# Mutating a nanobody against RraB

The target is the ribonuclease E inhibitor RraB from Rhodobacterales.

Target sequence: MSWDYEFQKNVTAVTLKELRDSGDLATGAQVTLDLEFLPTDTADADACAKALRTFGYEVEIHEDGMIAASIGNVPLTLEGVWQQEERATKIALDRGYEPDGWGFWEP

Starting nanobody, numbered sequentially along the chain: QVQLQESGGGLVQPGGSLRLSCAASGSISRNPVMGWYRQAPGKQREPVAISFISGTTLYAEPVKGRFTISRDNAQNKVYLQMNSLKPEDTAVYYCWLYQGVRSSNSWGQGTQVTVSS

Computed backbone of the complex, before any changes:
């Protein structure tokens, strides 16, 4: 069974729409995006971290097994966020990690 | 520092119904996204239903028309009404909470749902 990228993208789309509708963020913001991944029984932390770093992410392997990947200067739009989320998710799934959502930090 | 407590799992015959409940406590924002994921043995964890505070809901294709997510925003609870249950719905169901883009996700410990004759 393949990963449901379409559902994941829809969650991101609704999340971003709700943030804009609430007035929490200005249009056109650029942020540091933090993507989080949880290990499965086939997880290879070193391989996952190495692959993510190759694509330009700053990577932290947490004591509880979570991998956090961060990348700056991301437009807070569906296109900007999904580009990073999709790429990082494909990398992580190939190394036994599943996406666990994302956050961001304003400069 | 959010705790999630699931309940309502159990054993049910095909075609039956169950209602899952999840109560969230701790440091919760005004606008949490809440929902349910599930994981069957040997499979990846998959989304089931997501509820946004606005009332927007998203359902995974296998459960559309059979499952209904609802929430009580005042009590930070989310519910999953599961009707017309099938053997392929057998899984551990996890409550999930996401507090927007400044917080990490929170997961419950899971509740077992078994659909078997």
């Amino acid at each position: 069974m393949s990963w449901d990228y379409e559902f994941q993208k829809n969650v991101t789309a609704v999340t971003l729409k709700e943030l804009r509708d609430s007035g929490d963020l200005a249009t056109g913001a650029q942020v540091t995006l933090d993507l989080e991944f949880l290990p499965t029984d086939t997880a290879d932390a070193d391989a996952c971290a190495k692959a993510l770093r190759t694509f330009g992410y700053e990577v932290e392997i947490h004591e509880d097994g979570m991998i956090a990947a961060s990348i700056g200067n991301v437009p807070l739009t569906l296109e900007g966020v999904w580009q990073q989320e999709e790429r990082a998710t494909k990398i992580a799934l190939d190394r036994g990690y599943e996406p666990d959502g994302w956050g961001f930090w304003e400069p | 520092q959010v705790q999630l407590q699931e309940s309502g799992g159990g054993l049910v015959q095909p075609g039956g119904s169950l209602r899952l409940s999840c109560a969230a406590s701790g440091s919760i924002s005004r606008n949490p996204v809440m929902g349910w994921y599930r994981q069957a043995p040997g499979k990846q964890r998959e989304p089931v239903a997501i509820s946004f505070i606005s009332g927007t809901t998203l359902y995974a294709e296998p459960v559309k028309g059979r499952f209904t997510i609802s929430r009580d925003n005042a009590q930070n609870k989310v519910y999953l009404q599961m009707n017309s249950l099938k053997p392929e719905d057998t899984a551990v169901y996890y409550c999930w909470l996401y507090q927007g883009v400044r917080s990490s996700n929170s997961w419950g410990q899971g509740t077992q749902v078994t659909v078997s004759s």

All structures and binding effects here are computational predictions, with no experimental measurements behind them.

## F52L + L58N

In the binder's CDR2, F52 rests against target helix residues V11, V14, T15 and E18, and L58 against F7, N10, V11 and V14. How does F52L + L58N alter the interaction?

Prediction: It is greatly diminished, and the starting design remains the parent.

No reliable pose emerges. A smaller side chain at 52 and a polar one at 58 probably cover this largely nonpolar surface poorly, though their effects cannot be separated.

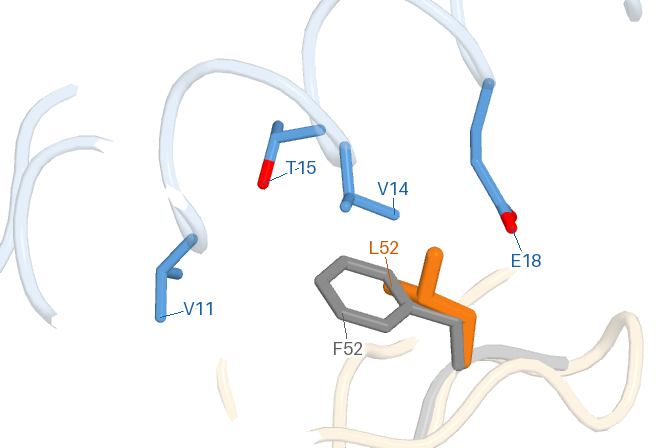
F52L, laid onto the parent's pose near target V11, V14, T15 and E18, with the old side chain gray, the new one orange and target residues blue. Each close-up shows one of several predicted models, with close polar atoms joined by dashes; the text goes by what most predictions agree on, which may be fewer bonds.

## F52L + V101A

Binder F52 lies on the target helix, while V101 in CDR3 only grazes target W102 and G103. Does F52L + V101A make a weaker binder?

Prediction: Yes, weaker, so the parent stays.

Again the complex cannot be modelled with confidence. Losing the broad aromatic ring is the shared suspect, but V101A may contribute.

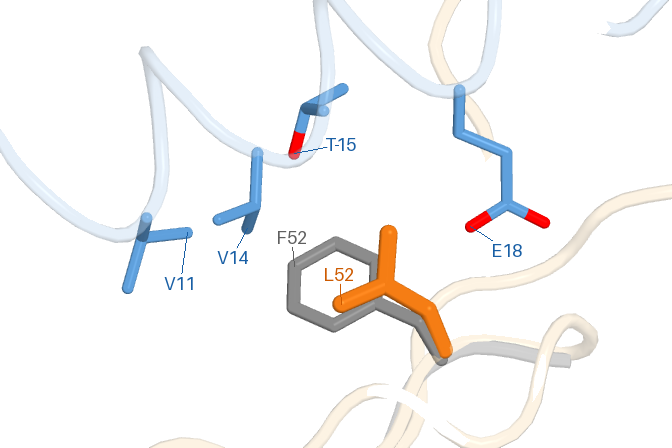
F52L with target V11, V14, T15 and E18.

## L58S + Y98A

Binder L58 covers the helix from target F7 to V14. Y98 in CDR3 lies against target W102 and hydrogen-bonds to its backbone. True or false: does L58S + Y98A bind less tightly than the parent?

Prediction: True, it binds less tightly and is dropped.

The pose is uncertain. Both mutations shorten a contacting side chain, which plausibly leaves too little nonpolar surface to seat the binder.

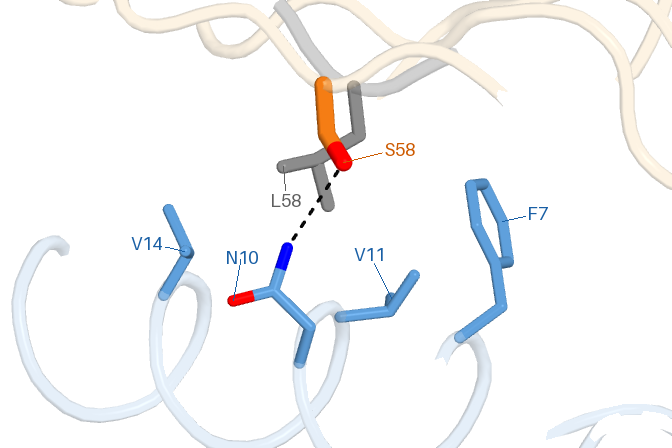
L58S with target F7, N10, V11 and V14.

## S103P

Binder S103, in CDR3, has no lasting contact with the target. A quick check on S103P: gain, loss or wash?

Prediction: A wash, and the parent is unchanged.

Proline makes no lasting contact either. It restricts the backbone, and the loop appears to tolerate that without benefiting.

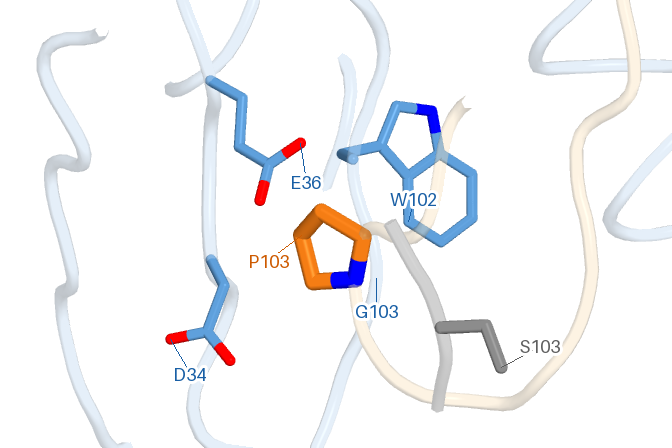
S103P, with the old binder laid onto the new pose, near target D34, E36, W102 and G103.

## Y98L

Binder Y98 offers target W102 both a ring to lean on and a hydrogen bond to its backbone. What does Y98L do to the interaction?

Prediction: It leaves it essentially unaltered, and is not kept.

Leucine loses both contacts, so they seem dispensable in this parent. That shifts suspicion for the L58S + Y98A result toward L58S, although alanine removes more than leucine does.

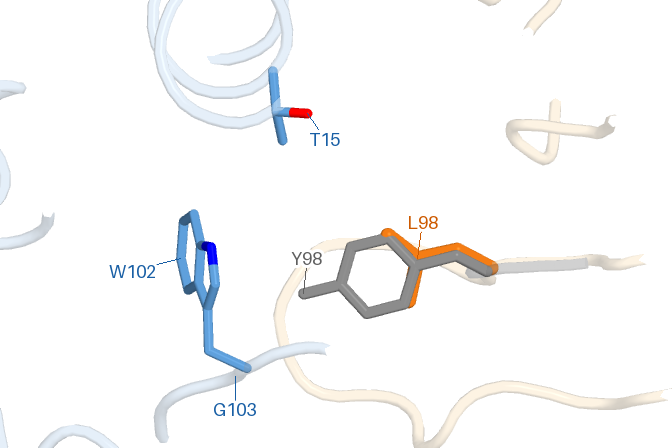
Y98L with target T15, W102 and G103.

## I53L

Binder I53, in CDR2, just brushes target E18. Does I53L weaken binding?

Prediction: No, binding is about the same, and the parent stays.

L53 has no stable contact, while binder N31 gains a hydrogen bond to target D24. Exchanging similar side chains at the rim of the interface seems to matter little.

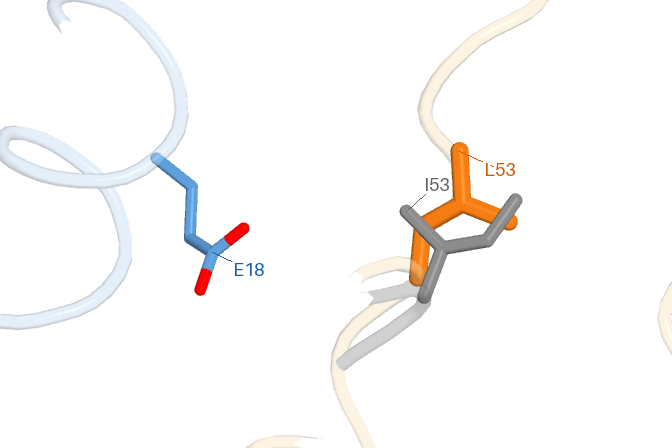
I53L with target E18.

## F52R + L58Y

Binder F52 and L58 share the target's V11 and V14. True or false: is F52R + L58Y a looser binder than the parent?

Prediction: True, it is looser and is set aside.

No dependable pose is found. Arginine could in principle pair with target E18, but it also brings charge to the valines, and tyrosine may fit poorly where leucine sat. Either could be responsible.

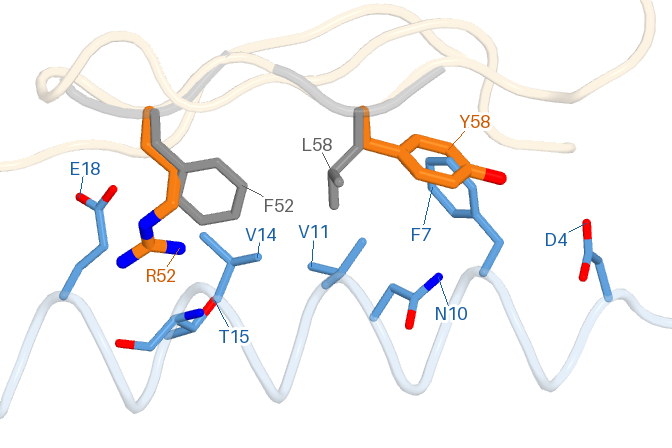
F52R + L58Y, laid onto the parent's pose near target D4, F7, N10, V11, V14, T15 and E18.

## S103P + N105S

In CDR3, binder S103 makes no regular contact. N105 sits against target strand residue D100, hydrogen-bonding to its side chain and backbone. Is S103P + N105S a gain, a loss or a wash?

Prediction: A gain, and this candidate becomes the parent.

S105 keeps both hydrogen bonds with less bulk. P103 grazes target E36, and binder S104 now bonds to E36 through backbone and side chain. Since S103P alone was neutral, the benefit likely comes from N105S or the pairing, perhaps by letting the loop settle differently.

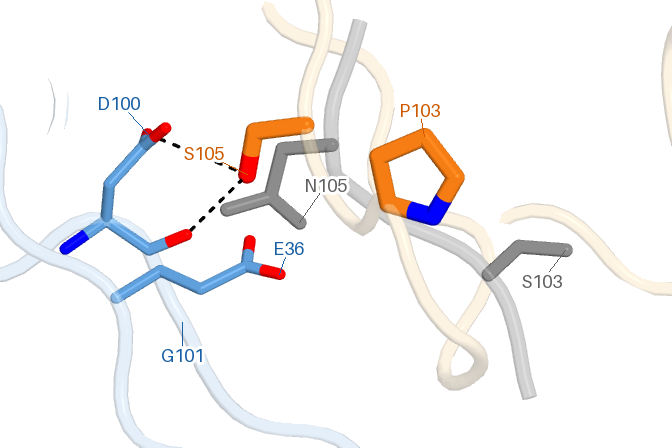
N105S and S103P with target E36, D100 and G101.

## S54A + Y59G

In CDR2, binder S54 hydrogen-bonds to target E18, and Y59 lightly touches target F7. How does S54A + Y59G change the interaction?

Prediction: It is diminished, so neither mutation is carried forward.

A54 only skims E18, and G59 remains marginal to F7. Alanine has no hydroxyl to offer the carboxylate, and glycine may loosen the binder's backbone. Either could explain the loss.

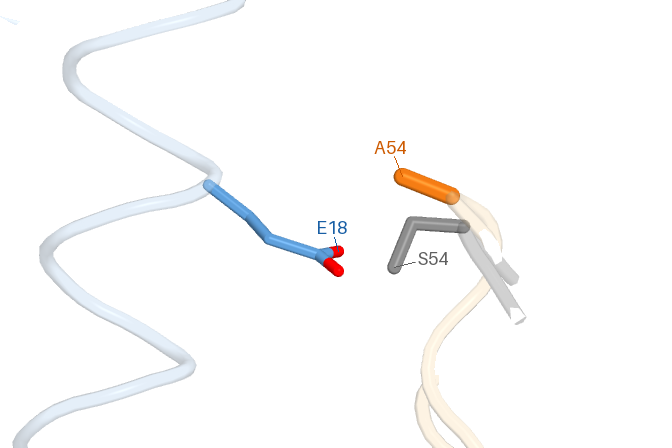
S54A with target E18.

## R30K

Binder R30, in CDR1, has no persistent target contact. Does R30K make a weaker binder?

Prediction: No, a stronger one, which becomes the new parent.

Lysine keeps the positive charge and likewise makes no persistent contact. The contacts do not explain this gain.

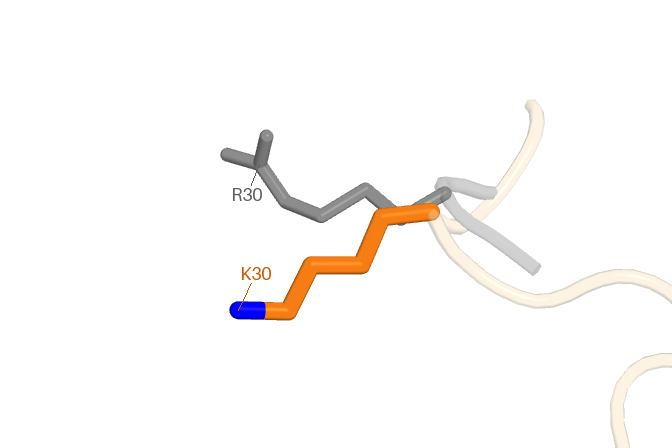
R30K, with no target residue close enough to be drawn.

## I53L + S54T

Binder I53 grazes target E18, and S54 hydrogen-bonds to it. True or false: does I53L + S54T hold the target less tightly than the parent?

Prediction: True, less tightly, and the parent stands.

L53 still grazes E18, and T54 keeps the hydrogen bond and adds packing. Farther away, binder R45 loses a salt bridge to target E98. I53L was neutral in an earlier parent, so threonine's branch is the likelier cause, perhaps by shifting the binder.

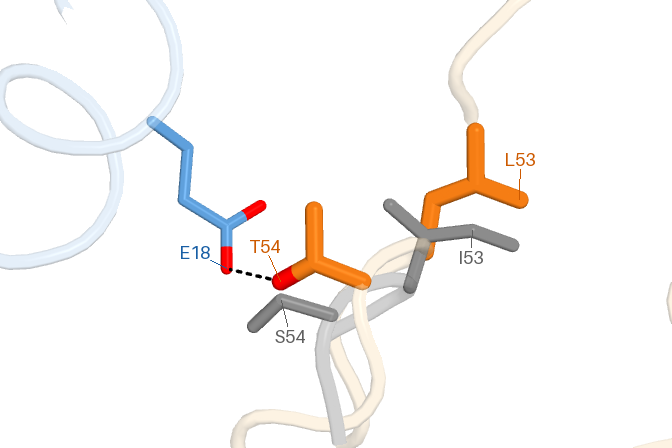
S54T and I53L with target E18.

## S54N + Y98R

Binder S54 bonds to target E18. Y98 now rests on target G101 and W102, bonding to the latter's backbone. Where does S54N + Y98R fall: gain, loss or wash?

Prediction: A wash, so the parent is retained.

N54 lies against E18 and bonds to it through its own backbone, while R98 bonds to target T15. Binder V101 gains packing on target L19 and F104 and a backbone bond with F104. Binder F52 leaves target T15, and binder R102 loses its salt bridge to target E60. These changes may cancel.

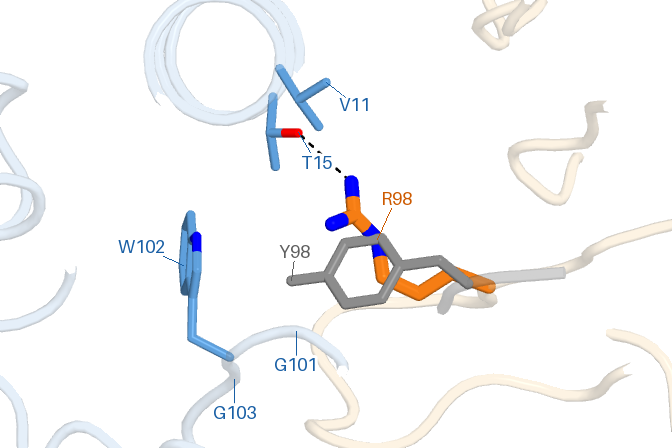
Y98R with target V11, T15, G101, W102 and G103.

## S104G

Binder S104 touches target W102 and bonds to target E36 through both backbone and side chain. What effect does S104G have on the interaction?

Prediction: It leaves it about the same, and is not adopted.

Glycine keeps the backbone bond to E36 and adds one to the backbone of target D100. Binder V101 gains contacts with target L19 and F104, and P103 with target D34. Binder Y98 stops packing on target W102, and binder R102 loses salt bridges to target D34 and E60. The loop seems able to trade contacts at little net cost.

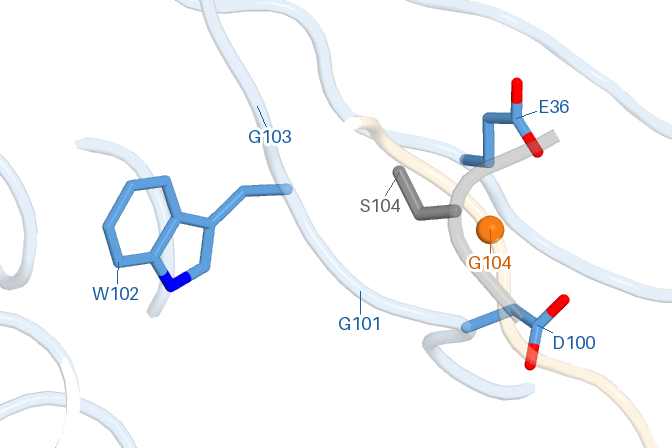
S104G with target E36, D100, G101, W102 and G103.

## S54M + P103L

Binder S54 has its hydrogen bond to target E18, and P103 is in faint contact with target E36. Does S54M + P103L weaken the binder?

Prediction: Yes, it is weaker and is discarded.

M54 lies on target E18 and D21, and the backbones of binder residues 53 and 54 bond to E18. L103 rests on target W102 and G103. However, binder S104 loses its bonds to target E36, and binder R102 its bridge to target E60. Nonpolar packing may poorly replace these polar contacts, but neither mutation is tested alone.

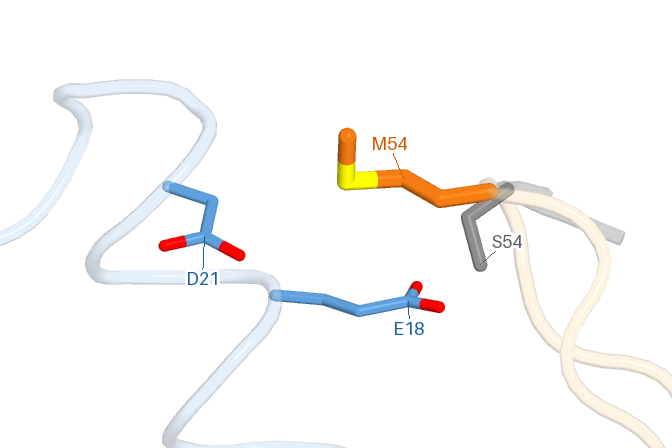
S54M with target E18 and D21.

## T56N + P103I

Binder T56, in CDR2, sits against target V14, while P103 skims target E36. True or false: does T56N + P103I bind less tightly than the parent?

Prediction: True, far less tightly, so the parent stays.

N56 leaves V14 to touch and hydrogen-bond with target E18, and I103 still only skims E36. Binder R102 gains packing on target W105 but loses target E60, and S104 loses its side-chain bond to E36. Uncovering the valine and giving up proline's constraint are both plausible costs.

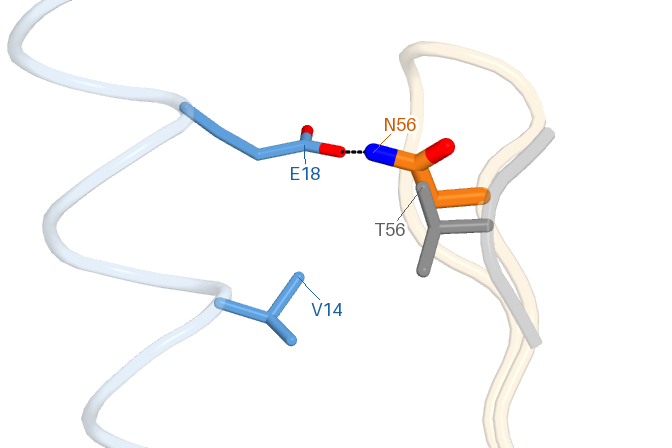
T56N with target V14 and E18.

## G100A + R102Q

In CDR3, binder G100 only brushes target W102, G103 and F104. Binder R102 forms salt bridges with target D34, E36 and E60 and lies against M66. Is G100A + R102Q a gain, a loss or a wash?

Prediction: A large gain, and this candidate replaces the parent.

A100 packs against target W102, and both A100 and Q102 make backbone-to-backbone hydrogen bonds with target F104. Q102 also rests on target W105 and bonds to the backbone of E106. Binder V101 gains packing on target L19, F104 and E106. The salt bridges disappear, as do binder S104's bonds to target E36 and F52's contact with target T15.

Backbone pairing and nonpolar packing probably outweigh salt bridges that must compete with water. The credit belongs to the pair, since neither mutation is isolated.

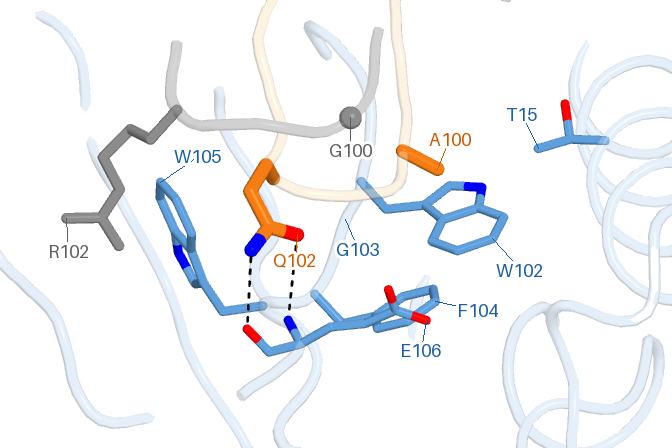
R102Q and G100A, with the old binder laid onto the new pose, near target T15, W102, G103, F104, W105 and E106.

## What does this target want from a binder?

The best design carries R30K + G100A + R102Q + S103P + N105S. It is predicted to bind far better than the start, with a confidently modelled interface.

Final sequence: QVQLQESGGGLVQPGGSLRLSCAASGSISKNPVMGWYRQAPGKQREPVAISFISGTTLYAEPVKGRFTISRDNAQNKVYLQMNSLKPEDTAVYYCWLYQAVQPSSSWGQGTQVTVSS

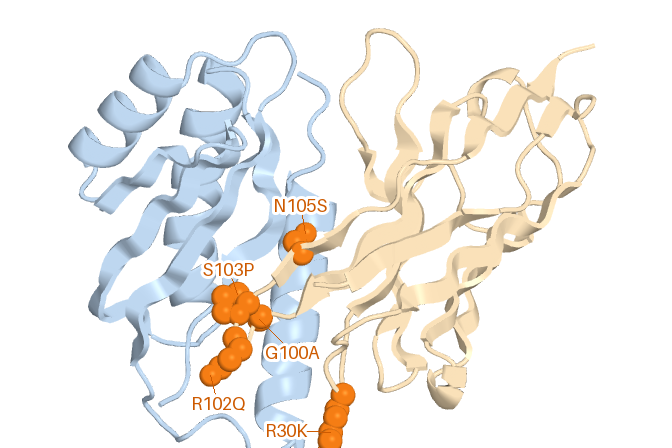
The whole final complex, with the target pale blue, the binder pale orange and side chains that differ from the start as orange spheres.

On the target helix, the predictions favor a largely nonpolar cover. Binder P47, I50 and L58 meet target F7, while binder F52, T56 and L58 cover the patch around V11 and V14. A small hydroxyl at binder position 54 suits target E18, although asparagine is tolerated alongside Y98R.

Along the target's C-terminal strand and loop, they favor a CDR3 that pairs backbone with backbone and packs closely. That means small A100, nonpolar V101, neutral polar Q102 and P103 against the stretch from target W102 to E106, with binder S105 and W107 hydrogen-bonding to target D100. Binder positions 53, 98 and 104 accept some change in the parents tested, and lysine is preferred at 30 for reasons the contacts do not show.

The predictions argue against replacing binder F52 or L58, moving T56 off the valine, or exchanging P103 for a bulky aliphatic residue, though all of this evidence comes from paired mutations. They also caution against prizing contacts for their own sake: added packing can accompany a predicted loss, and the best design gives up salt bridges on this acidic target.